Mutating a nanobody against a PqqD family protein

The starting design was a 113-residue nanobody (VHH) modelled against a PqqD family protein from Roseobacteraceae.

Target sequence: MARLLRQNEWLDVRQLEGQIFLIDEEGGRIHHLNETASALWRLLDTPATRKEVVAEFRFLFPEEDPVRLKSAIKGLLRDLVETGILKKSERQPPD

Starting nanobody: QVQLQESGGGLVQPGGSLRLSCAASGTTIRDNNMGWYRQAPGKERELVASIRYEYYISYAESVEGRFTISRDNVKNTLYLQMNSLKPEDTAMYYCRDLDKGSWGQGTQVTVSS

In silico complex, binder last:
């Protein structure tokens, strides 16, 4: 059973030239997302599983090495959850 | 075995600049979440800046716009460029591999007139 990933709604979002900046006032931090991470952030305007996020990136970037892309996206998602930029919702119930 | 060695600390006047370096062995900086922490006397260590795959960089609000984290993947070295230094930036600065939990020995930064 896979958990959904979603944006942390409490972050202030700024965008400059296709890059997203996230302001965490409570945590006292500012996060700079490059173009790839910004695309990942925007993709999660609709909650999705990690597997779904990887699949979407594989579709959007077919010229990239699929093993490297999968590893990078998984690592990035883990880091974003650990820092509170993304949240895991409760487990998705079986259909 | 991970080894992290910081250098580049020193005494500097307010408004000055320093660049810290962290040479790494036993880990690949490109593949891991890396960070700079600092600890002022009598305070707990705080995360100043972190970087992962250059996709995601995070700064403490107090250093945003003044400090820049970067790395040289060929030299396997992490950097912290510190500009517009303030006395409040005085601390021991530590490099950390956040994935493995390893710490360097630290380099002292002192900002004093």
């Amino acid at each position: 059973m896979a958990r959904l990933l979603r944006q942390n709604e409490w972050l202030d979002v700024r965008q400059l030239e296709g890059q997203i900046f996230l302001i965490d006032e409570e945590g006292g931090r500012i996060h700079h997302l490059n173009e790839t991470a910004s695309a990942l952030w925007r993709l999660l305007d609709t909650p999705a599983t990690r597997k779904e996020v990887v699949a979407e990136f594989r579709f959007l970037f077919p010229e990239e090495d699929p093993v490297r892309l999968k590893s990078a996206i998984k690592g990035l998602l883990r880091d974003l959850v650990e820092t509170g930029i993304l949240k895991k919702s409760e487990r998705q119930p079986p259909d | 075995q991970v080894q992290l060695q910081e250098s580049g600390g020193g005494l500097v006047q307010p408004g000055g600049s320093l660049r810290l370096s962290c040479a790494a062995s036993g880990t690949t900086i490109r593949d891991n979440n890396m960070g700079w922490y600092r600890q002022a006397p009598g305070k707990e260590r705080e995360l100043v800046a972190s970087i992962r795959y250059e996709y995601y960089i995070s700064y403490a609000e107090s250093v945003e716009g003044r400090f820049t984290i970067s790395r040289d993947n060929v030299k396997n070295t992490l950097y912290l460029q510190m500009n517009s230094l303030k006395p409040e930036d005085t601390a021991m600065y530590y490099c950390r591999d956040l994935d493995k939990g390893s710490w360097g020995q630290g380099t002292q930064v002192t900002v004093s007139s």

Numbering is sequential along each chain, with no antibody scheme. The nanobody's CDR2 lay along the target's edge from G28 to N34, making backbone hydrogen bonds, and reached the helical face carrying L76, D79, L80 and T83. All structures and outcomes here are model predictions, untested by experiment. Mutations are in the binder, and each variant was compared with the parent sequence, the best design up to that point.

Variant 1. S58T changed a CDR2 serine that hydrogen-bonded to target R29 and H31. It was predicted to strengthen binding and became the parent sequence. Threonine kept the H31 bond and packed against both residues, so its extra methyl probably improved the fit to this strand.

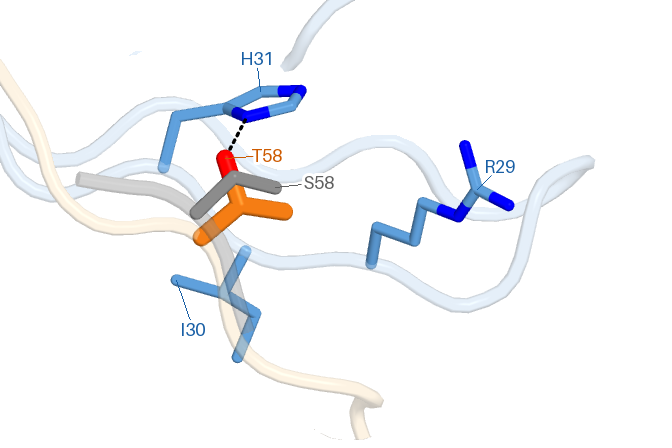
S58T beside target R29, I30 and H31, with the old side chain gray, the new one orange and target residues blue. These views use one predicted model apiece and draw its polar contacts as dashes; the text counts only contacts that most of the models share.

Variant 2. N33T replaced a CDR1 asparagine that hydrogen-bonded to target D79. The mutation was computed to be strongly unfavorable. Threonine still bonded to D79, while binder R52 left target T83 and approached the like-charged R78. Whether that shift caused the loss was unclear.

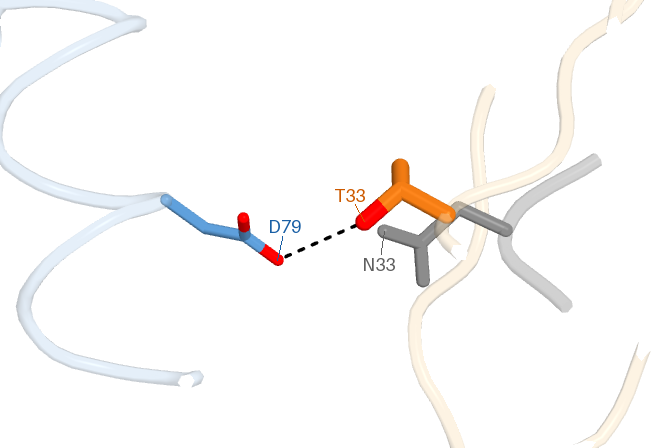
N33T with target D79.

Variant 3. R52E reversed the charge of a CDR2 residue that formed a salt bridge with target D79 and packed on D79 and T83. Predicted binding weakened sharply. Glutamate sat close to D79, presumably turning attraction into repulsion.

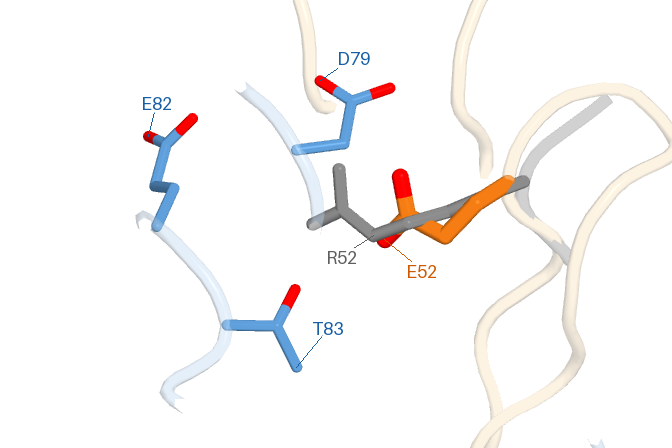
R52E with target D79, E82 and T83.

Variant 4. N33R put arginine in place of the asparagine bonded to target D79. The computed effect was about neutral, and the parent sequence stayed. Arginine formed a salt bridge with target E82, perhaps offsetting the lost D79 bond and two new like-charge approaches, binder R30 to target R68 and binder R52 to target R78.

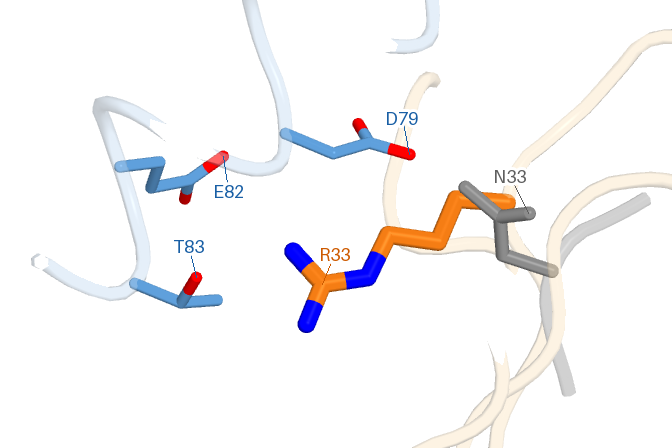
N33R with target D79, E82 and T83.

Variant 5. Y56H+I57L+Y59R altered three CDR2 residues. Y56 had packed on target L33, L76, D79, L80, T83 and I85, hydrogen-bonding to T83 and the D79 backbone, while I57 and Y59 paired backbones with target H32 and I30. The combination was predicted to weaken binding greatly. No reliable complex emerged, so no single mutation could be blamed.

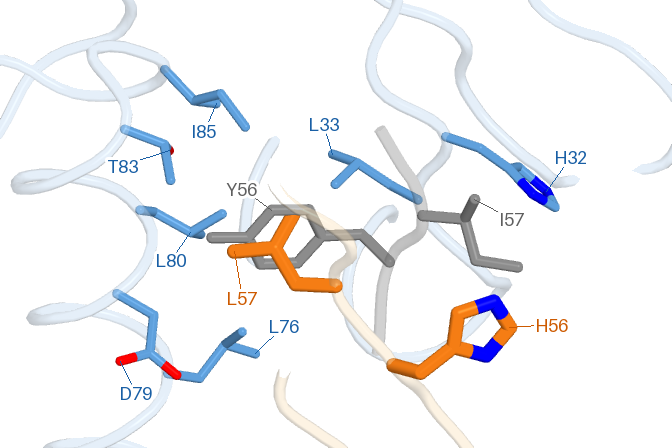
Y56H and I57L with target H32, L33, L76, D79, L80, T83 and I85.

Variant 6. Y55R replaced a CDR2 tyrosine that paired its backbone with target N34 and packed on T36 and L76. This was computed to be highly unfavorable. Arginine kept those contacts, although binder Y56 lost touch with target T83. A flexible, charged side chain may have suited the surface around L76 less well than a ring.

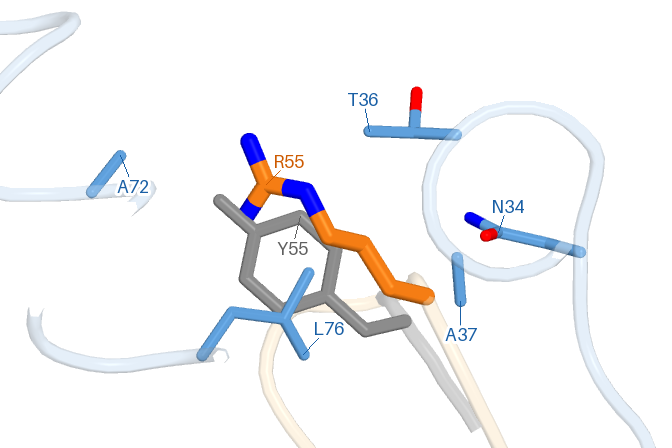
Y55R with target N34, T36, A37, A72 and L76.

Variant 7. R52L+Y55D+Y56K changed the arginine bridging to target D79 and both tyrosines packed on target L76. Binding was predicted to be much weaker. The variant had no dependable placement, plausibly because it removed a salt bridge and brought charges to a hydrophobic patch.

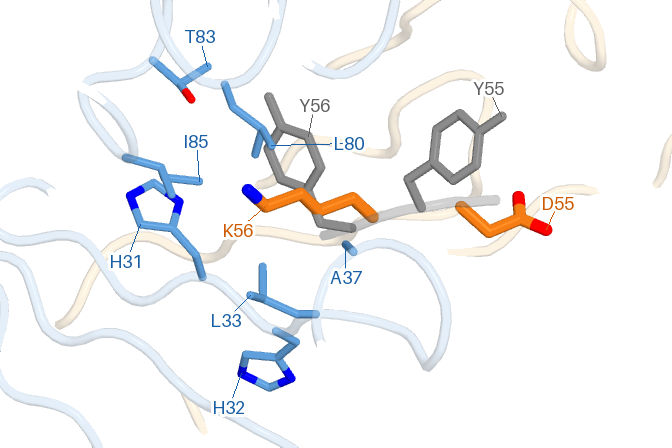
Y56K and Y55D, overlaid on the parent pose, with target H31, H32, L33, A37, L80, T83 and I85.

Variant 8. R52L+T58L+Y59H replaced the binder's partners for target D79, for R29 and H31, and for I30 and H32, respectively. The set was computed to be very unfavorable. Its binding geometry was uncertain, though leucines could have supplied neither the D79 salt bridge nor the side-chain bond to H31.

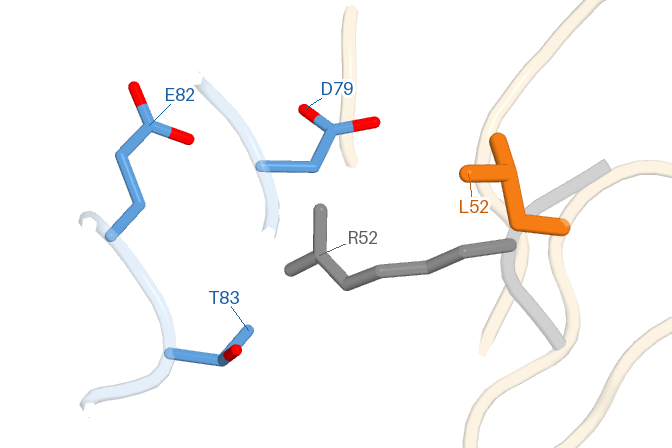
R52L, overlaid on the parent pose, with target D79, E82 and T83.

Variant 9. Y56H alone changed the tyrosine lying against target L33, L76, L80 and I85. It was predicted to weaken binding. Histidine hydrogen-bonded to target H31 and D79 but no longer packed on L76 or L80, and binder N33 lost its D79 bond. The new polar contacts apparently did not repay the lost hydrophobic packing.

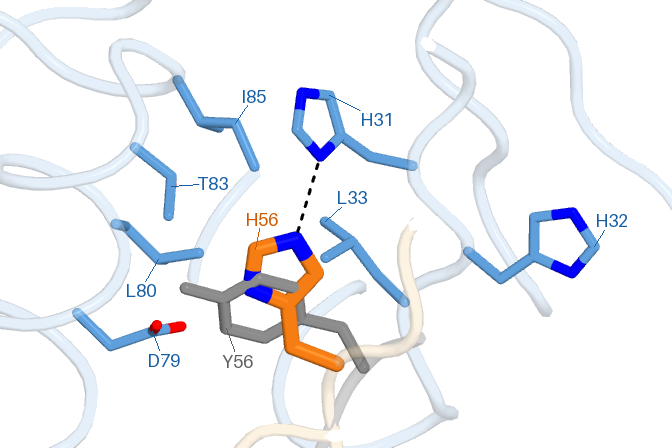
Y56H with target H31, H32, L33, D79, L80, T83 and I85.

Variant 10. N33H+Y55L+Y59H replaced the asparagine bonded to target D79 and the tyrosines resting on target T36 and L76 and on H32. Together they were computed to be strongly unfavorable. Backbone pairing survived and leucine kept the tyrosine's contacts, but binder H33 only grazed D79 and binder H59 packed on target I30 instead of H32. Binder Y56 also lost both hydrogen bonds, leaving several possible causes.

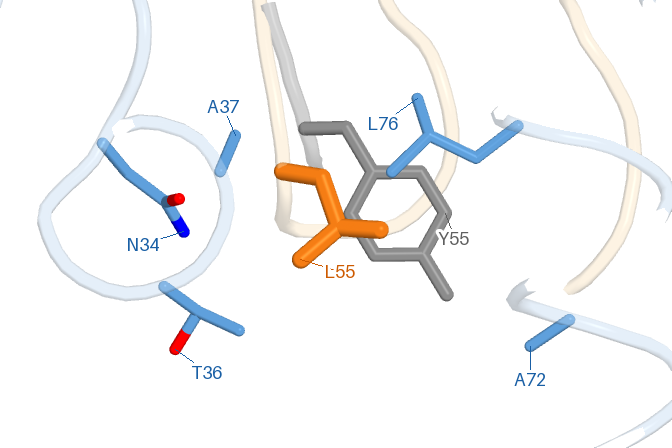
Y55L with target N34, T36, A37, A72 and L76.

Variant 11. N33Y placed an aromatic ring where asparagine bonded to target D79. Predicted binding fell steeply. Tyrosine packed on D79 without a hydrogen bond, while binder Y55 and Y56 lost packing on target T36 and L76, respectively. The ring may have disturbed how CDR2 sat.

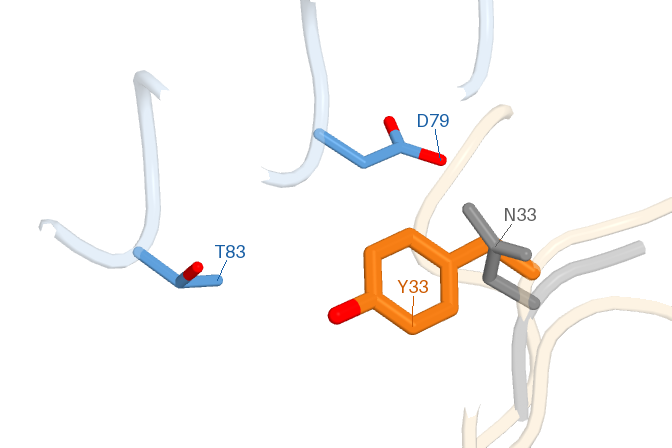
N33Y with target D79 and T83.

Variant 12. Y56I exchanged the tyrosine that covered the target's hydrophobic patch and hydrogen-bonded to D79 and T83. The mutation was computed to be favorable and joined S58T in the parent sequence. Isoleucine gave up both bonds but kept packing on target L33, L76, D79, L80 and I85. Taken with Y56H, this suggested that nonpolar fit mattered more here than hydrogen bonding.

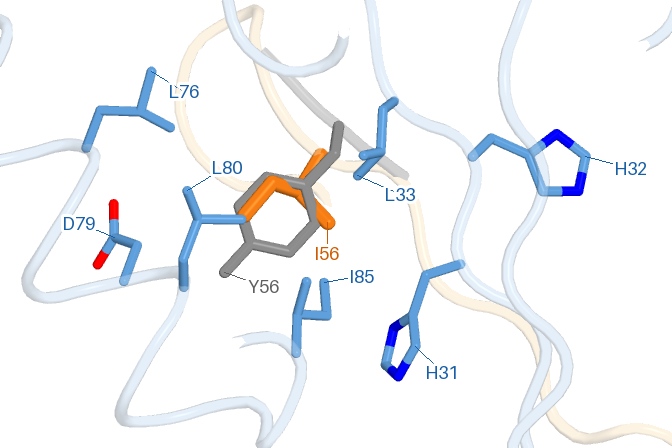
Y56I with target H31, H32, L33, L76, D79, L80 and I85.

Variant 13. N33T was tried on the new parent sequence, where asparagine still bonded to target D79. It was predicted to weaken binding severely. This time threonine scarcely reached D79, and binder I56 lost contact with target I85. Its shorter, branched side chain seemed a poor substitute in both backgrounds.

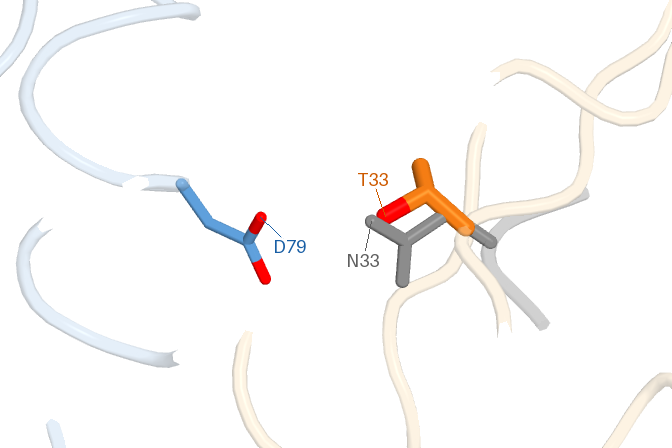
N33T with target D79.

Variant 14. E54N+Y55N+I56S changed two CDR2 residues whose backbones bonded to target N34, along with the isoleucine on the hydrophobic patch. The result was computed to be highly unfavorable. No trustworthy pose was found, possibly because small polar side chains left target L33, L76 and L80 poorly covered.

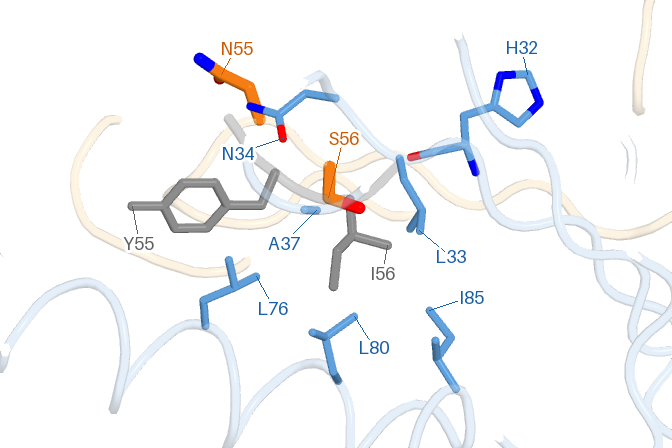
I56S and Y55N, overlaid on the parent pose, with target H32, L33, N34, A37, L76, L80 and I85.

Variant 15. Y53G+E54S+D99T changed two CDR2 residues and one in CDR3. Only E54 had a persistent target contact, a backbone hydrogen bond to N34. The trio was predicted to strengthen binding, and all three were carried forward. Serine kept that bond and the other two made no lasting contact, so the contacts neither explained the gain nor singled out a mutation.

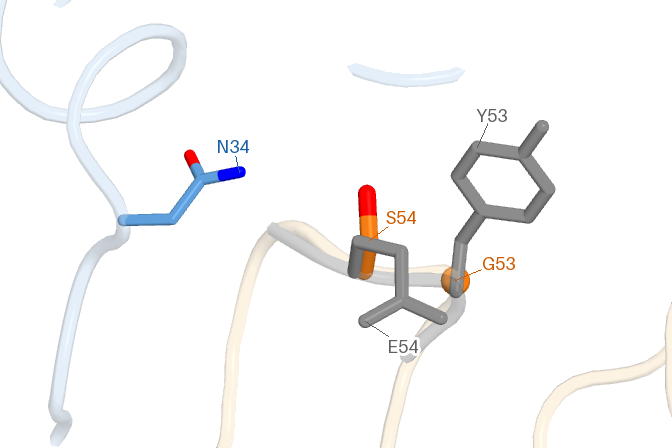
E54S and Y53G with target N34.

Variant 16. N33S+Y55G+T58S shrank the residues touching target D79, the N34, T36 and L76 surface, and R29 and H31, respectively. Binding was predicted to weaken greatly. Binder S33 lost D79, G55 hardly met N34, and S58 kept the H31 bond without the packing. Binder S54 gained contacts with target L76 and D79, which apparently could not compensate.

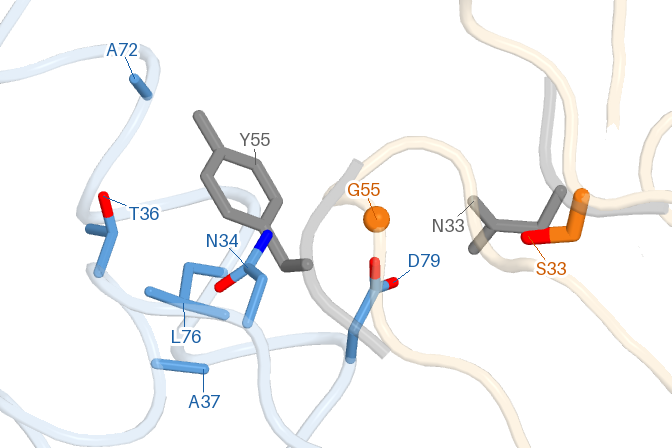
Y55G and N33S with target N34, T36, A37, A72, L76 and D79.

The best design was variant 15, carrying Y53G+E54S+Y56I+T58T's precursor change S58T+D99T, that is, Y53G+E54S+Y56I+S58T+D99T. It was predicted to bind far more strongly than the starting design, with a confidently modelled interface.

Final nanobody: QVQLQESGGGLVQPGGSLRLSCAASGTTIRDNNMGWYRQAPGKERELVASIRGSYIITYAESVEGRFTISRDNVKNTLYLQMNSLKPEDTAMYYCRDLTKGSWGQGTQVTVSS

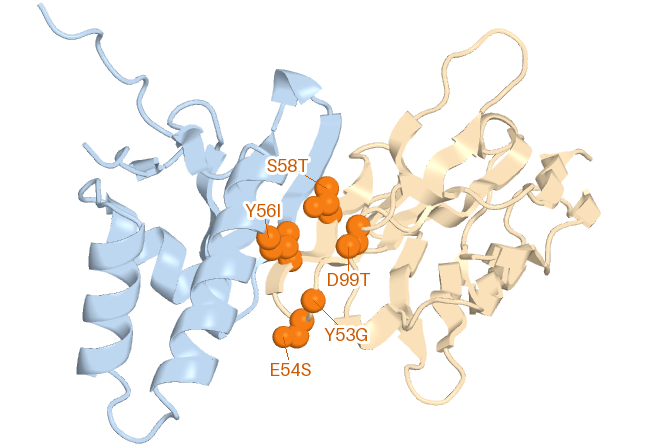
The final complex, with the target pale blue, the binder pale orange and side chains that differ from the start as orange spheres.

The predictions favored a binder that follows the target's edge, with the backbones of binder positions 55, 57, 59 and 61 pairing with target N34, H32, I30 and G28. Along that edge they favored tyrosine at 55, against target T36 and L76, and threonine at 58, against R29 and H31. At 56, nonpolar isoleucine suited the patch of target L33, L76, L80 and I85 best. Acidic target D79 and E82 called for arginine at binder position 52, supported by asparagine at 33, where arginine was also tolerated. The predictions disfavored glutamate at 52, arginine at 55, histidine at 56, and threonine or tyrosine at 33. Tyrosine at 59 is also worth keeping, although it was only ever changed alongside other residues.